Interviewer: What is the target?

Designer: A ricin B lectin domain-containing protein from Polyangium, possibly just one domain of it. The binder is an 81-residue helical minibinder. All structures and binding effects here are computed, not measured, and may be mistaken.

Interviewer: The target sequence is: MMEGTSFGYVAVAASLLALSGCGEAGEEAGSVAEEAEALTATSVKLKSVNTGNCMRATETFVRNGNCGDSLLQRWDIFRLSGGFHAVRSVGLSNAMGESMCMTVVEPSPGDLVTMQRCDRSVNSQQWRISTAAPHAFSIAYGGSAQSGVLGTPIFVTTGMGASDRWDVVP

The starting binder is: MDEEDEYEKIFKELEEISKDLEKKKEIIEELIKRAEKNEDKMDPAEREVFEYIKEKAKKGIYKSISARVLLRLVVIILGLE

A model of the two together, with the target as the first chain:
Amino acid sequence: MMEGTSFGYVAVAASLLALSGCGEAGEEAGSVAEEAEALTATSVKLKSVNTGNCMRATETFVRNGNCGDSLLQRWDIFRLSGGFHAVRSVGLSNAMGESMCMTVVEPSPGDLVTMQRCDRSVNSQQWRISTAAPHAFSIAYGGSAQSGVLGTPIFVTTGMGASDRWDVVP
Amino acid sequence: MDEEDEYEKIFKELEEISKDLEKKKEIIEELIKRAEKNEDKMDPAEREVFEYIKEKAKKGIYKSISARVLLRLVVIILGLE
């Protein structure tokens, strides 16, 4: 008999919480751009402008991969409060049976982007994404996500590097 | 290609070495020595990581340098050699 530890079921009671309140306190002077210009996306690839590699999830790390059709290169980008975003792997989440998100475990230069179960309360999964393309993906205390040599893990630095710009590609 | 397996294997080795502080100190000092050979070729992001590691080692603070950051230094070294 299958145990209750299901790999494919999801409780989707929270999808109704994302209300766009157009009537919400239009108190801000109308011209104030909310985080509406912040990037959101479904099942997109993230391709480095600098190296041409795509972000590819593995069970341990996000790595530089040849851009292709794998769901491991497909990402959902969700808005969180405070102008932050969660970045969820489509392919890895499917394989694990739970949502898996880009995470920087400890703040230090050169820390790697890893894959952990999504947790909206965890600062190490809260990314700020620059509004203008090509986008920088910044994590508090770690810096921005950098591309590199094919096959190697994506890493963060606090300095702005030439390899930290990413295009969103269908 | 099993490049993914190669870096996973190196990471696991670094994690295992990191359990013994004396071995960790020795490997960090060796990695610094190797990286210094090509320091002039580092881009700013690589230099930031290298300087971070050197500063920690200078202060004798080896335990806080994670195996993940050490893997990044290995990647830097291999890319420059």

Where does it sit?

Designer: On a mostly loop-built surface: target T60 to R63, V105 to L112, and Q146 to G159, including strand residues F155 and T157. Binder helices 1, 3 and 4 face it. Each trial modifies the parent, the best design so far.

Interviewer: Trial 1 makes D5I and R68S. Binder D5, in the opening loop, grazes target R63. R68, on helix 4, lies against target V105, D111 and L112 and forms a salt bridge with D111.

Designer: The pair is expected to reduce affinity. I5 still only grazes R63. S68 hydrogen-bonds to D111 and touches L112, but serine probably cannot replace arginine's charge and reach.

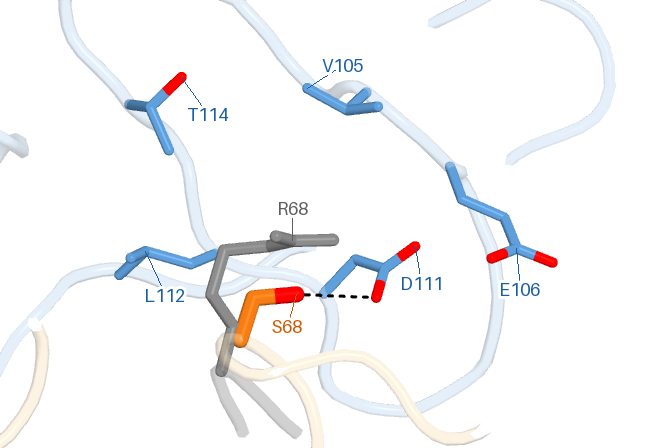
R68S near target V105, D111 and L112, with the old side chain gray, the new one orange and target residues blue. Only one of the repeated predictions is pictured each time, with dashes for its possible hydrogen bonds; the text follows the consensus of the predictions, so the two can differ.

Interviewer: Trial 2 tries R68Y, with E3S and S66G. Binder loop residue E3 skims target L150 and G151, while loop residue S66 skims D111.

Designer: Binding is predicted to weaken greatly. Y68 rests on target V105, L112 and T114 but forms no salt bridge, and S3 and G66 make no lasting contact. Both replacements of R68 remove the charge facing D111, a plausible shared cause, though neither comes alone.

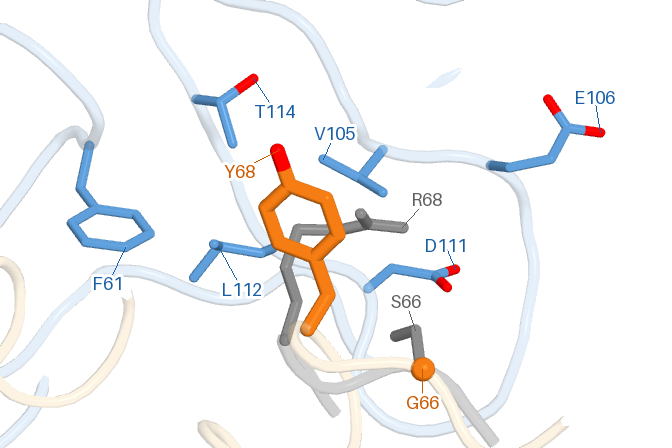
R68Y and S66G near target V105, D111, L112 and T114.

Interviewer: Trial 3 combines E3Y with L71V and R72K on helix 4. L71 touches target L112, and R72 lies on target G110 and F155.

Designer: These are expected to hurt badly. No reliable pose emerges, so the new contacts are unknown. Valine and lysine look conservative, but both are shorter than what they replace and may leave gaps.

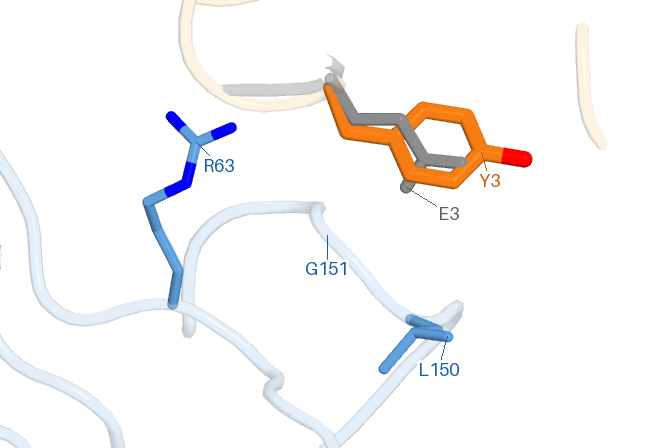
E3Y near target R63, L150 and G151, with the variant laid onto the parent's pose.

Interviewer: Trial 4 changes helix 1 with Y7I and E8K. Y7 covers target G151 and T152. E8 contacts target T60 and F61, hydrogen-bonding to T60.

Designer: The modelled interface deteriorates. I7 meets target F61 and P153 instead, K8 keeps only F61, and binder L71 leaves target L112. Losing the ring or the hydrogen bond could explain it.

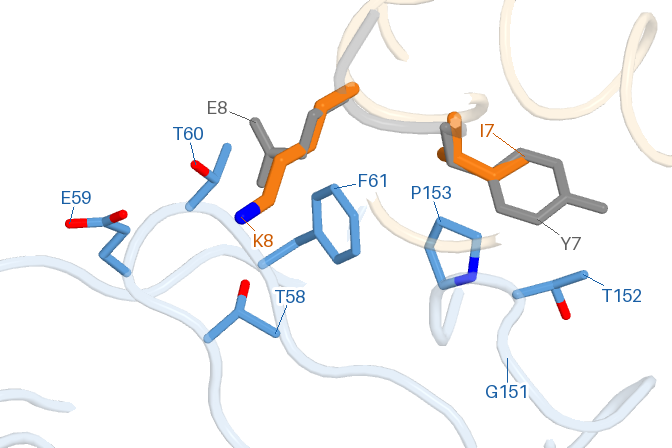
Y7I and E8K near target T60, F61, T152 and P153.

Interviewer: Trial 5 brings E4I, F11E and Y52M. Loop residue E4 touches target R63, F11 on helix 1 touches target F61, and Y52 on helix 3 touches target P109.

Designer: They are predicted to diminish binding sharply, with no trustworthy pose. Two aromatic rings disappear, and a charge replaces a hydrophobic contact at position 11. Either could be costly.

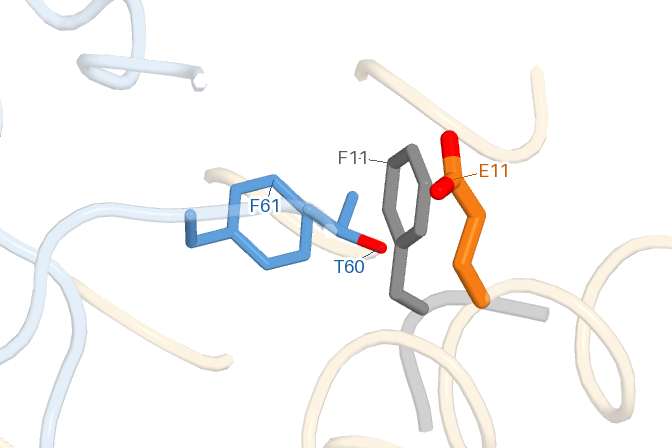
F11E near target T60 and F61.

Interviewer: Trial 6 is E3N, A45L and V69L. A45 on helix 3 sits against target T157, and V69 on helix 4 brushes the target's S108 to D111 loop.

Designer: Affinity is expected to fall. N3 just grazes target G151, L45 meets G159 instead of T157, and L69 has no stable contact. Binder R72 also loses G110. The larger leucines may fit poorly here.

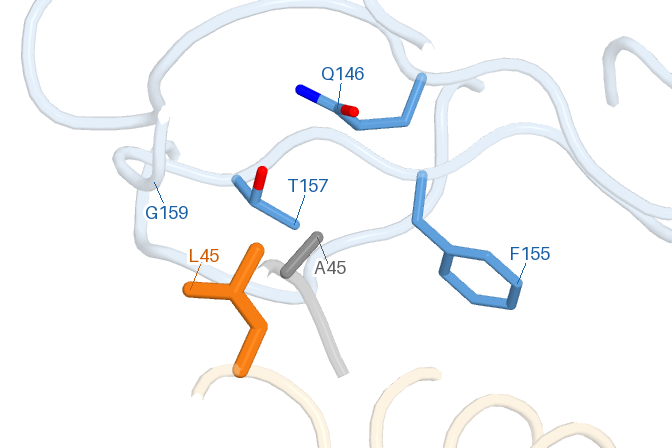
A45L near target Q146, T157 and G159.

Interviewer: Trial 7 makes E48Y, S66D and L71Y. E48, on helix 3, packs against target P109 and T158, and hydrogen-bonds to the T158 side chain and the backbone of T158 and G159.

Designer: The set is predicted to weaken binding severely, and the pose is uncertain. Tyrosine is unlikely to reproduce the carboxylate's hydrogen bonds. D66 may also repel target D111, and Y71 may crowd L112.

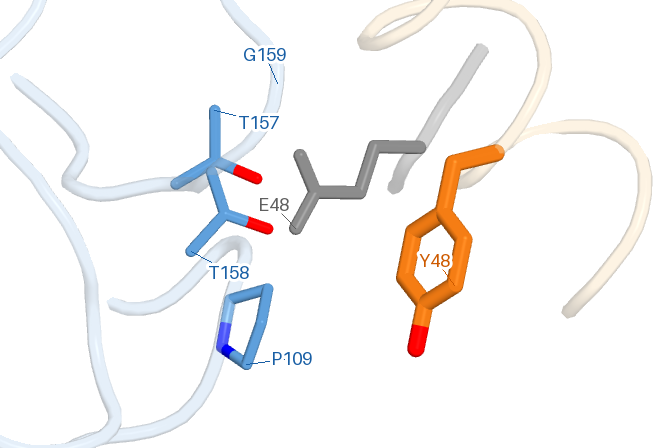
E48Y near target P109, T158 and G159.

Interviewer: Trial 8 stays on helix 3: E48K, V49L and Y52W. V49 lightly touches target P109 and G110.

Designer: That is expected to hurt. The binder shifts, and its R72 loses target G110. L49 and W52 both contact P109, but K48 hardly reaches T158. Lysine cannot accept hydrogen bonds as glutamate does, which likely contributes.

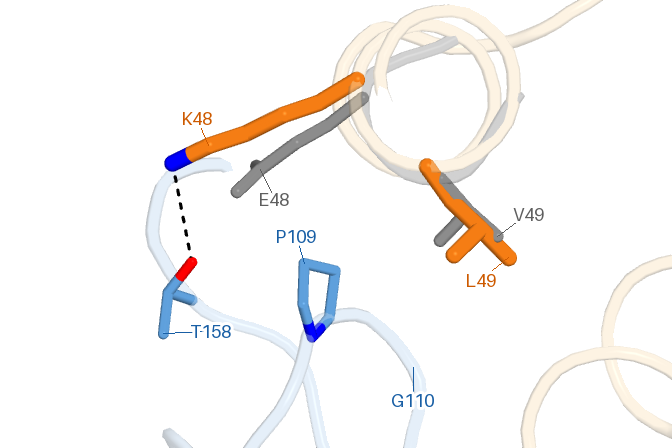
E48K and V49L near target P109, G110 and T158, with the old binder laid onto the new pose.

Interviewer: Trial 9 pairs Y7F with R72F. Y7 still lies on target G151 and T152, and R72 on G110 and F155.

Designer: Together they are predicted to strengthen binding, and this becomes the parent. F7 contacts target T152 and P153, while F72 keeps G110 and F155 and adds T157. Phenylalanine plausibly suits these exposed nonpolar surfaces, though the credit cannot be divided.

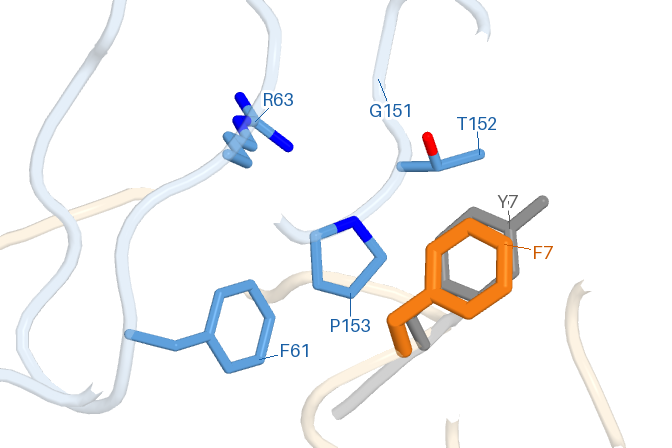
Y7F near target G151, T152 and P153.

Interviewer: Trial 10 introduces D5Y and F11Y. D5 grazes target R63, and F11 now rests on target T60 and L112.

Designer: The modelled interface deteriorates markedly. Y5 makes no steady contact, and Y11 touches T60 and F61. Elsewhere, binder A45 and F72 lose target T157, and L71 trades F155 for F61. The added hydroxyl may disturb the packing, but losing D5's charge near R63 could also matter.

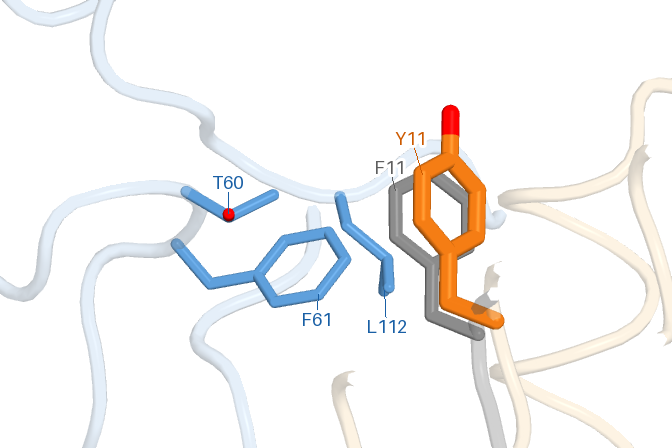
F11Y near target T60, F61 and L112.

Interviewer: Trial 11 is M1A and F72W. M1 has no regular target contact, while F72 covers target G110, F155 and T157.

Designer: A large drop in affinity is expected. A1 stays clear and W72 keeps the same partners, but binder F11 loses target L112 and V75 loses F155. The bigger ring may push neighbouring residues off the surface.

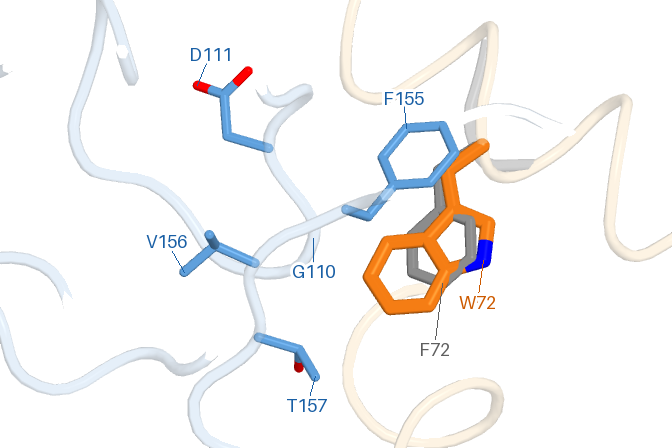
F72W near target G110, F155 and T157, with the old binder laid onto the new pose.

Interviewer: Trial 12 is a single substitution, A45N, where alanine touches target T157.

Designer: It is expected to enhance affinity, and is carried forward. N45 packs against target Q146 and T157 and hydrogen-bonds to both. An amide can donate and accept hydrogen bonds, so it probably suits these polar neighbours better than alanine or leucine.

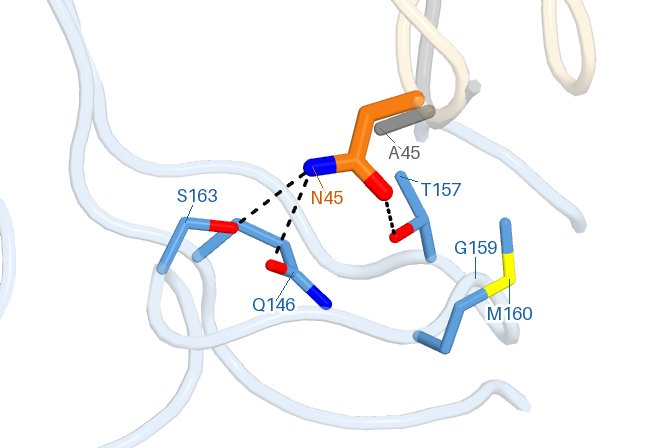
A45N near target Q146 and T157.

Interviewer: Trial 13 makes D2S in the opening loop, where D2 has no consistent target contact.

Designer: Predicted binding weakens. S2 also stays clear. Binder F11 gains target F61 and N45 loses its packing on Q146, but the contacts offer no direct explanation.

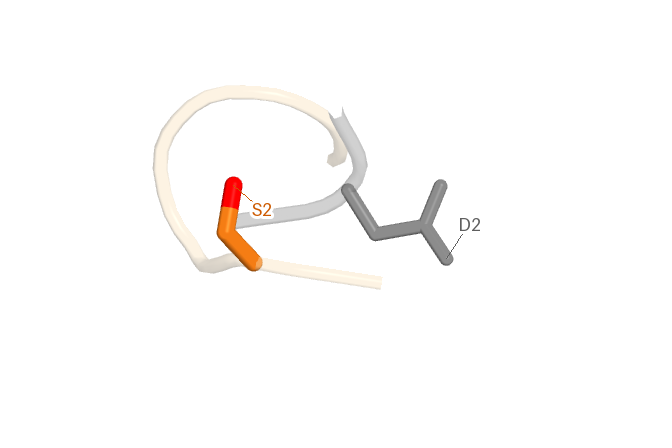
D2S, with no target residue close enough to be drawn.

Interviewer: Trial 14 combines F7W, L71M and F72W. F7 contacts target T152 and P153, L71 contacts L112 and F155, and F72 contacts G110 and F155.

Designer: They are predicted to diminish binding greatly. W7 keeps only T152, M71 merely brushes the surface, and W72 retains its partners. Binder E48 loses target T157, while N45 gains G159. Tryptophan at 72 again accompanies a large loss, suggesting excess bulk, although it never appears alone.

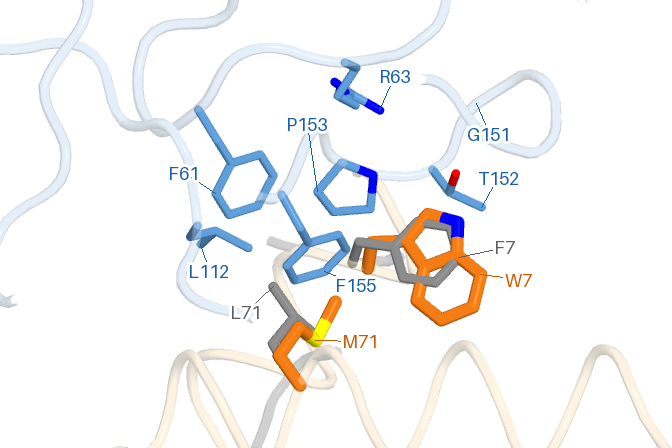
F7W and L71M near target L112, T152, P153 and F155.

Interviewer: Trial 15 makes E6L, F11L and G79L. F11 touches target T60 and L112. Neither E6 on helix 1 nor G79 on helix 4 steadily contacts the target.

Designer: The modelled interface improves, giving a new parent. L79 reaches target V149, L6 stays clear, and L11 only grazes T60 and L112. Binder R68 loses a salt bridge to target E106. The new hydrophobic contact may help, as may replacing glycine in a helix, but neither effect is isolated.

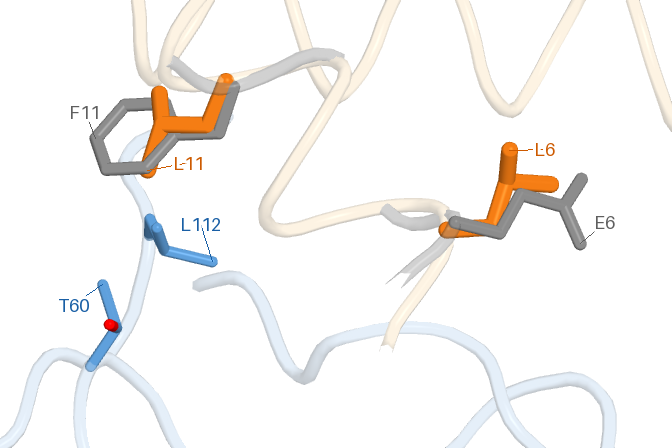
F11L and E6L near target T60 and L112.

Interviewer: Which design is best overall?

Designer: That one, carrying E6L, Y7F, F11L, A45N, R72F and G79L. It is predicted to bind far better than the start, with a confidently modelled interface.

Its sequence is: MDEEDLFEKILKELEEISKDLEKKKEIIEELIKRAEKNEDKMDPNEREVFEYIKEKAKKGIYKSISARVLLFLVVIILLLE

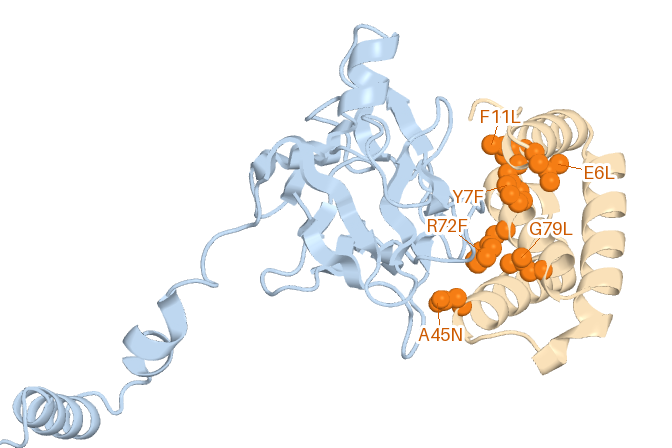
The final complex, with the target pale blue, the binder pale orange and side chains that differ from the start as orange spheres.

Interviewer: What does this target want from a binder?

Designer: The predictions favor a closely fitted hydrophobic patch: binder F7 on target F61, T152 and P153, L71 on L112 and F155, F72 on G110 and F155, V75 on T152 and F155, and L79 on V149. Binder Y52 adds a ring against target P109.

Around that patch, they favor matched polar groups: binder E48 for target T158 and G159, R68 for D111, E8 for T60, D5 for R63, and N45 for Q146 and T157. N45 is the only gain isolated by a single substitution.

They disfavor removing those charges, tryptophan at binder position 72, replacing L71, and glutamate or tyrosine at 11, though all these warnings come from combined substitutions.